Student: The target is shikimate kinase from Flavobacteriaceae: MRIALVGYMGSGKSTVGRLLAENLGVSFTDLDDYIVARLGQSIPEVFREKGEIYFRKQEHRLLKEWLQSGESGVLALGGGTPCYAGNMELLLAQADAVCYLQVSVPELARRLRQGQESRPLIAHLHPEELPEFIGKHLFERAPFYARAMHVLPADKHSPEELAAQILEKVS

The starting binder is a nanobody, numbered sequentially along its chain rather than by an antibody scheme: QLQLVESGGGLVQAGGSLRLSCTASGSYYIMGWFRQGPGKEREFVAYILVRLDVLYYADSVKGRFTISRDNAKNTLYLQMNSLKSEDTAVYYCAAVRIIRGPRYTVWGKGTRVTVSS

Modelled complex:
Amino acid sequence: MRIALVGYMGSGKSTVGRLLAENLGVSFTDLDDYIVARLGQSIPEVFREKGEIYFRKQEHRLLKEWLQSGESGVLALGGGTPCYAGNMELLLAQADAVCYLQVSVPELARRLRQGQESRPLIAHLHPEELPEFIGKHLFERAPFYARAMHVLPADKHSPEELAAQILEKVS
Amino acid sequence: QLQLVESGGGLVQAGGSLRLSCTASGSYYIMGWFRQGPGKEREFVAYILVRLDVLYYADSVKGRFTISRDNAKNTLYLQMNSLKSEDTAVYYCAAVRIIRGPRYTVWGKGTRVTVSS
């Protein structure tokens, strides 16, 4: 069984994904970490040295590889991954479940203030600019996430509750 | 060939109400309202993710503005209550349509809302 988690940065995909994998007794994979391990370079280094087109090709190839590996697992995708190169189509065709952790703009902004400086897309923004940036950015990305097989409103639920909800839907 | 036509703007006293309308000529995945106040950058106000009926509101309008739609008329509404002078802006309807190739946002021409104190 292969379960994919999609959603905006700050939606809790890795936290929920680790708990879900633990509950199922399967592996947890963060796709960005998988790409870094397989390419031997950080994602910023790949963009700088080889460009975005190269990165998106490798991202698609490695996503397909993970999906076709034959092993059960939970995969957390980066916020941009579903929006590129037919990756959402690939997930819908080959994963057993695709789950969108749906979080409101104000809640995303509250979460992302923690560690804002470590996130390249938002590191340069004043904290009061976060809700506007997130709102504009999510407007363009949410159409991809909404194609998920399951949508979980996450604002008012703990990671443990969300993992339990996903477990119920895939059982 | 998605086209968006806004209406309903005007002059209103602070504390008052207005309802904006946006009629779409085609299909979309997400649709909503942005606004641009004097000397400011365009900001999001509220939008709906149509397939899921999921609503997003900017904090500055939450509790005062309500988004709704009439599927038969392919029309999105923005009910604006308890209006404040800082709500003065040109309000733009926007929608995202995913077509082969890059995604793009379609914009209406805008409708002006002026809130007098």

Tutor: All the structures and binding effects here are computed predictions, and none is a measurement.

Student: The first trial changes the binder's Tyr47 to Asn and Leu52 to Ile. True or false: binding differs very little from that of the parent sequence, meaning the best design so far.

Tutor: False; predicted binding deteriorates sharply. Tyr47 lies against the target's Gly135 and Phe139 and hydrogen bonds to their backbone, while Leu52 rests on the target's Tyr100, Ala146 and Val151. The variant has no reliable bound model. Asn is probably too short to replace the ring, but this trial cannot separate the two changes.

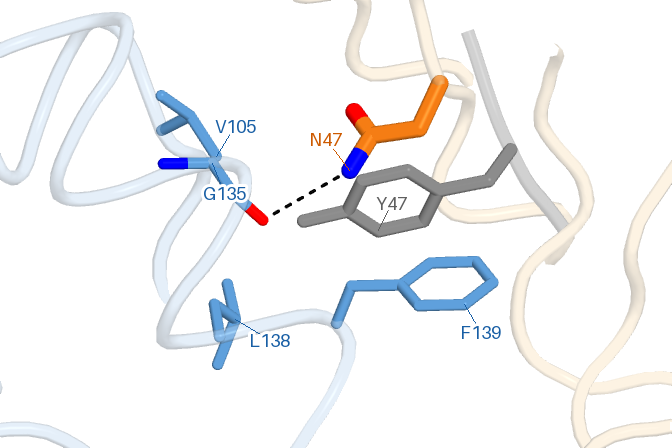
Binder Tyr47 to Asn, with the old side chain gray, the new one orange, and target residues Val105, Gly135, Leu138 and Phe139 blue. Throughout, dashed lines are the polar contacts of just the one model drawn; the description keeps to bonds found in a majority of the models.

Student: How does Tyr47 to Val, alone, alter the way the binder recognises the target?

Tutor: Predicted recognition becomes far worse, and the binder cannot be placed with confidence. Val is hydrophobic, but it has neither the ring that covers the target's Gly135 and Phe139 nor the hydroxyl to reach their backbone. Being nonpolar is apparently not enough here.

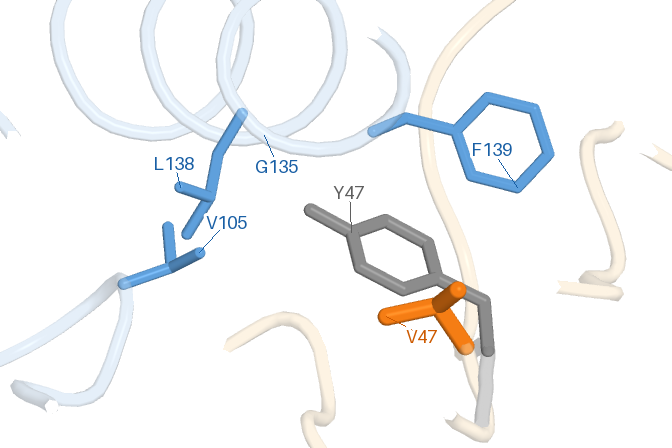
Tyr47 to Val, laid onto the parent sequence's pose, with target Val105, Gly135, Leu138 and Phe139.

Student: How does binding shift, if at all, with the binder's Thr105 to Trp?

Tutor: It shifts steeply downward in the prediction. Thr105 only grazes the target's Phe139 and Glu140, and with Trp no dependable complex emerges. A light contact need not mean spare room, and the bulky indole may simply not fit.

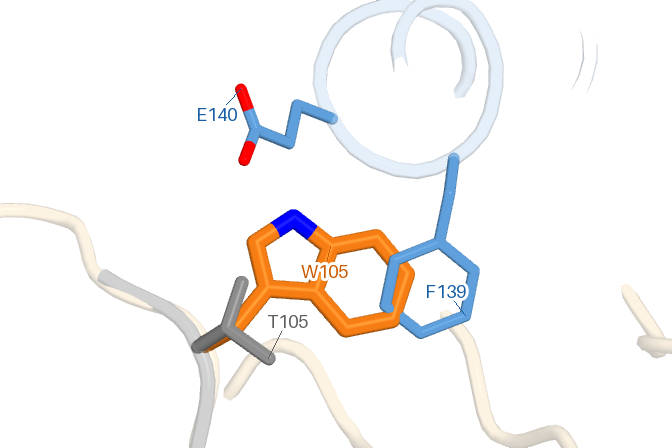
Thr105 to Trp, laid onto the parent sequence's pose, with target Phe139 and Glu140.

Student: What about Val96 to Thr in the binder? Is it worth it?

Tutor: Probably not; binding is predicted to fall a long way. Val96 sits snugly against the target's Phe139 and Pro143, whereas Thr only brushes them. The two side chains have nearly the same shape, so the likely cost is putting a hydroxyl where a methyl meets a nonpolar surface.

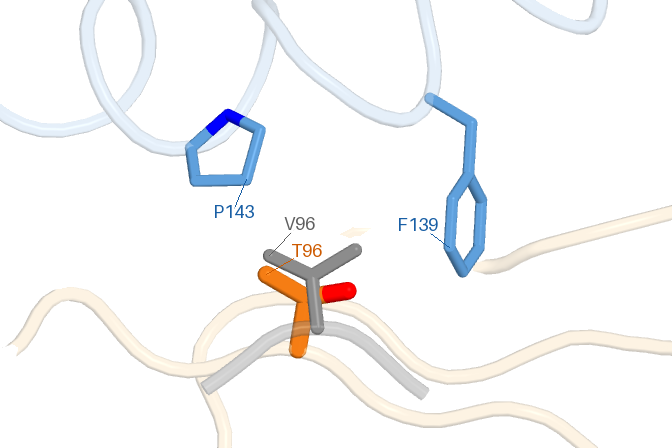
Val96 to Thr, with target Phe139 and Pro143.

Student: Would the binder's Arg103 to Ala disrupt binding?

Tutor: No, predicted binding looks about the same. Arg103 hydrogen bonds to the backbone of the target's Glu140 and leans on its Phe144, but also sits near the like charge of its Arg141. Ala keeps the Phe144 contact, and the binder's Thr105 gains a hydrogen bond to Glu140. That bond and the relief of repulsion may offset the loss. The change is not carried forward.

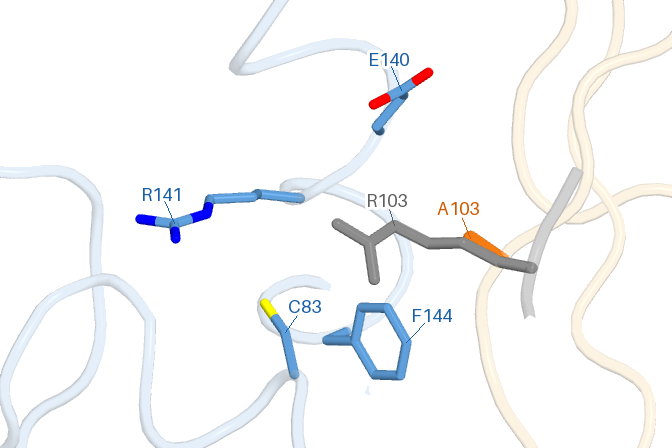
Arg103 to Ala, with target Cys83, Glu140, Arg141 and Phe144.

Student: With Ile30 to Phe, does the binder hold the target less or more avidly than the parent sequence does?

Tutor: Much less avidly, by prediction. Ile30 presses on the target's Phe139 and Pro143, and the Phe variant finds no convincing bound position. Both residues are hydrophobic, which suggests that the larger, flat ring is a poor fit for the space.

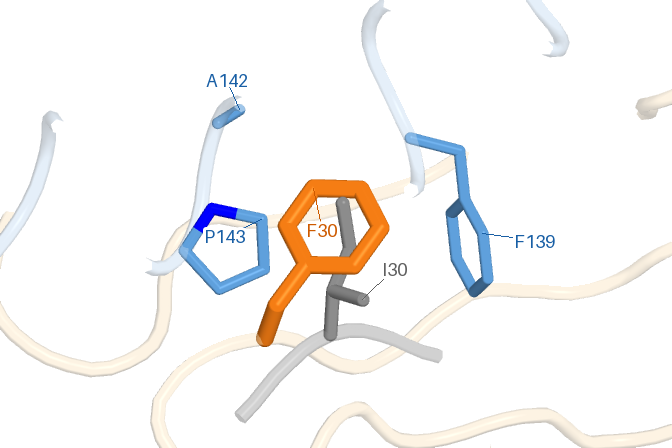
Ile30 to Phe, with target Phe139, Ala142 and Pro143.

Student: True or false: Tyr29 to Trp together with Gly32 to Ala in the binder makes very little difference.

Tutor: False; computed binding deteriorates greatly. Tyr29 rests on the target's Pro143, and Gly32 just reaches its Phe139. Both changes add bulk, so crowding is plausible, but the modelled complex is too uncertain to show it, and neither change can be singled out.

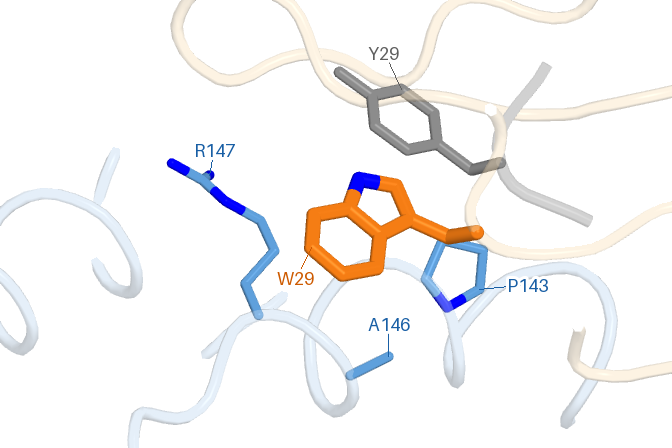
Tyr29 to Trp, with target Pro143, Ala146 and Arg147.

Student: How does the binder's Ala94 to Val alter recognition?

Tutor: Recognition is predicted to worsen. Val contacts the target's Phe139 as Ala does, but the binder's Tyr47 loses its packing against target Gly135, and its Leu49 comes away from target Ala146. A new backbone hydrogen bond from binder Gly101 to target Glu89 does not appear to compensate. The extra methyl groups may nudge the surfaces out of register.

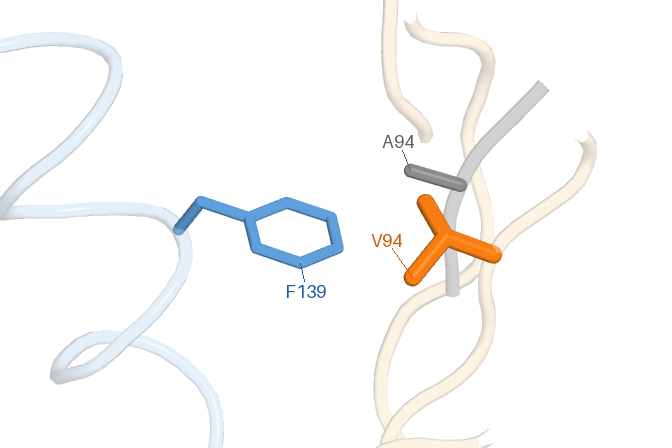
Ala94 to Val, with target Phe139.

Student: Which way does binding shift, if at all, when the binder has both Ile30 to Thr and Val96 to Thr?

Tutor: It is expected to shift downward. Thr30 keeps the contacts of Ile with the target's Phe139 and Pro143, while Thr96 keeps only Phe139. Again, polar groups seem ill suited to this patch. The drop is smaller than with Val96 to Thr alone, though, and the contacts do not clearly explain why.

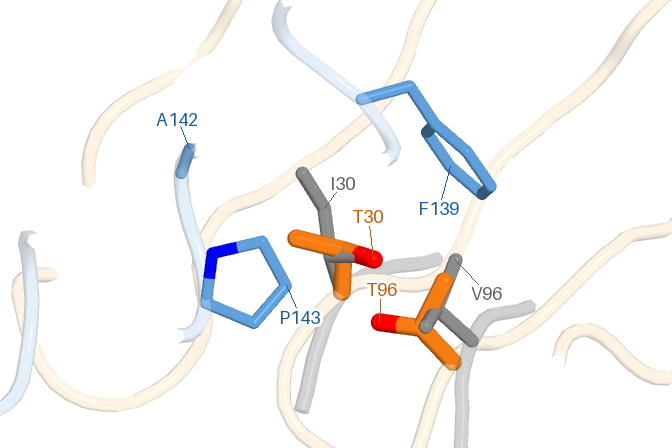
Ile30 to Thr and Val96 to Thr, with target Phe139, Ala142 and Pro143.

Student: Next come the binder's Met31 to Arg and Tyr47 to Ser. Are they worth it?

Tutor: Probably not; a large fall in binding is predicted, with no trustworthy bound structure. Ser is much smaller than the Tyr that spans the target's Gly135 and Phe139, and Arg brings a charge where Met lightly touches that same Phe139. The result fits the other Tyr47 replacements, though Arg may contribute.

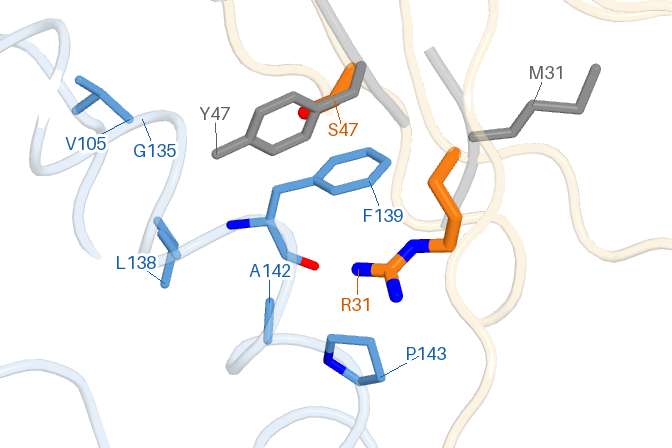
Tyr47 to Ser and Met31 to Arg, laid onto the parent sequence's pose, with target Val105, Gly135, Leu138, Phe139, Ala142 and Pro143.

Student: Would Tyr47 to Leu with Arg103 to Gln in the binder disrupt binding?

Tutor: Yes, modelled binding is severely disrupted, and the binder's placement is uncertain. Leu offers nonpolar bulk, but its side chain cannot hydrogen bond to the backbone of the target's Gly135 and Phe139. Since binder position 103 tolerates Ala, losing Tyr47 is the likelier cause, although Gln is not tested alone.

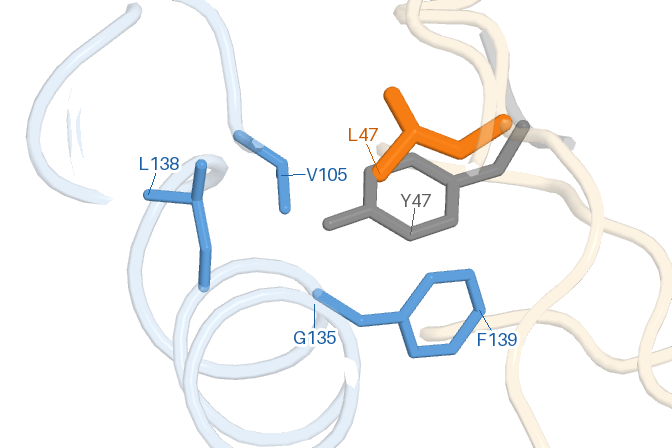
Tyr47 to Leu, laid onto the parent sequence's pose, with target Val105, Gly135, Leu138 and Phe139.

Student: Does the binder with Met31 to Ile bind less or more avidly than the parent sequence?

Tutor: Far more avidly, according to the prediction, and it replaces the starting design as the parent sequence. Met and Ile both only skim the target's Phe139, so the contacts do not explain the gain. Perhaps the stiffer, branched Ile settles into the binder's own structure and steadies neighbours such as Ile30.

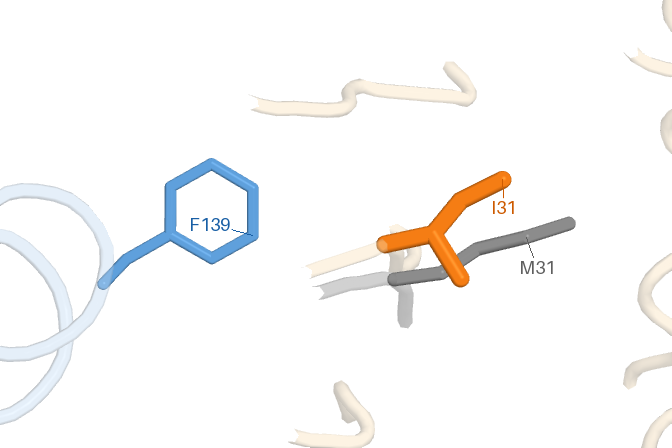
Met31 to Ile, with target Phe139.

Student: True or false: adding Val54 to Thr and Leu55 to Ile to this parent sequence hardly affects binding.

Tutor: False; predicted binding improves, and both changes are carried forward. Val54 makes only slight contact with the target's Gln102, whereas Thr hydrogen bonds to it. Here the added hydroxyl has a polar partner, unlike at binder position 96. Neither Leu55 nor Ile55 has a lasting target contact, and the binder's Arg51 now settles against target Ala146. The hydrogen bond is an attractive explanation, but the gain belongs to the pair.

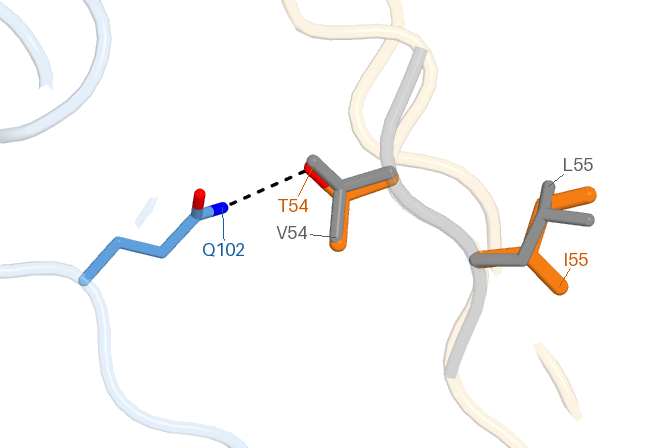
Val54 to Thr and Leu55 to Ile, with target Gln102.

Student: How does Ile31 to Thr alter the binder's recognition of the target?

Tutor: Predicted recognition worsens greatly, so Ile31 stays. Thr, like Ile, is only at the fringe of the target's Phe139, and the contacts again offer no explanation. Thr is branched but smaller and polar, while Met is nonpolar but unbranched, so this position may need both the shape and the hydrophobicity of Ile.

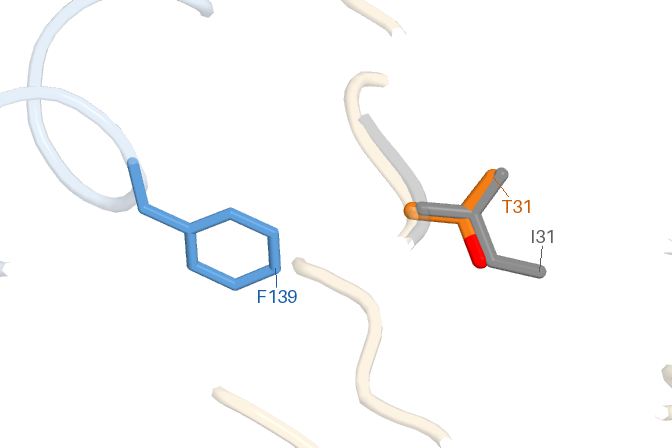
Ile31 to Thr, with target Phe139.

Student: How does binding shift, if at all, with the binder's Tyr29 to Asp and Pro102 to Arg?

Tutor: It is predicted to shift upward, and both changes are kept. Asp29 rests on the target's Pro143 as Tyr does, so that contact needs no aromatic ring. Neither Pro102 nor Arg102 engages the target steadily. Elsewhere, binder Gly101 gains a backbone hydrogen bond to target Glu89, while binder Arg51 loses one to the backbone of target Ala146 and comes near the like charge of target Arg147. Replacing Pro may free the loop around Gly101, but neither change is isolated.

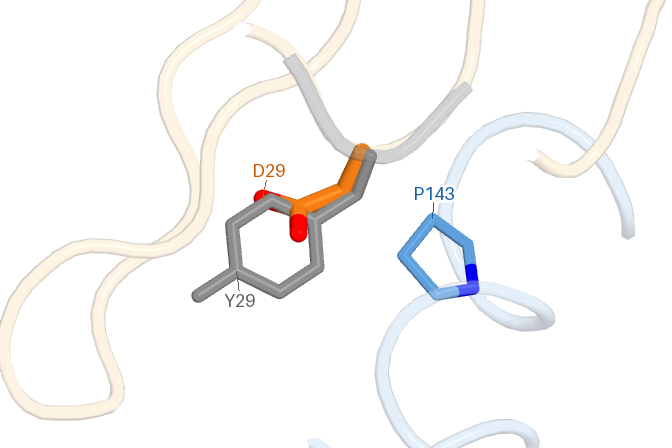
Tyr29 to Asp, with target Pro143.

Student: Which design is best overall?

Tutor: The one carrying Tyr29 to Asp, Met31 to Ile, Val54 to Thr, Leu55 to Ile and Pro102 to Arg. Its interface is modelled with confidence, and it is predicted to bind far better than the start.

Its sequence is: QLQLVESGGGLVQAGGSLRLSCTASGSYDIIGWFRQGPGKEREFVAYILVRLDTIYYADSVKGRFTISRDNAKNTLYLQMNSLKSEDTAVYYCAAVRIIRGRRYTVWGKGTRVTVSS

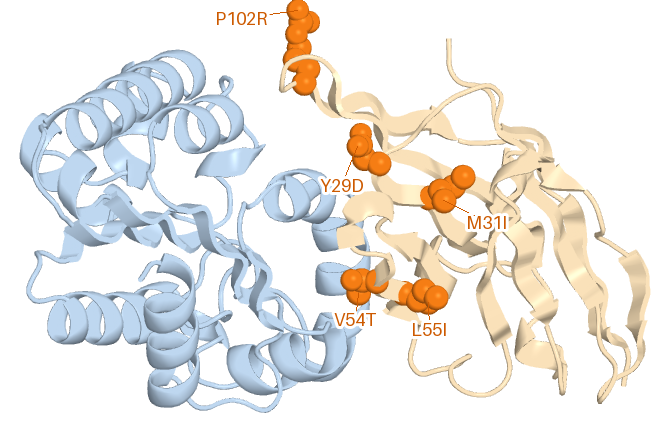
The whole final complex, with the target pale blue, the binder pale orange and the side chains that differ from the start as orange spheres.

Student: What does this target want from a binder?

Tutor: The predictions favor a close, nonpolar fit around the target helix bearing Phe139 and Pro143. The binder supplies it with Ile30, Phe34, Val96 and a small Ala94, while Tyr47 adds a ring and hydrogen bonds to the helix backbone. The binder's Phe44, Leu49, Leu52, Tyr56 and Ile98 extend the contact, though none is varied alone.

They also favor Ile over Met or Thr at binder position 31, despite its slight contact. Thr54, facing the target's Gln102, is favored together with Ile55, as is Asp29 together with Arg102. Binder position 103 tolerates Ala.

They argue against replacing the binder's Tyr47, adding bulk at its positions 30, 94 or 105, and putting a polar side chain at 31 or 96.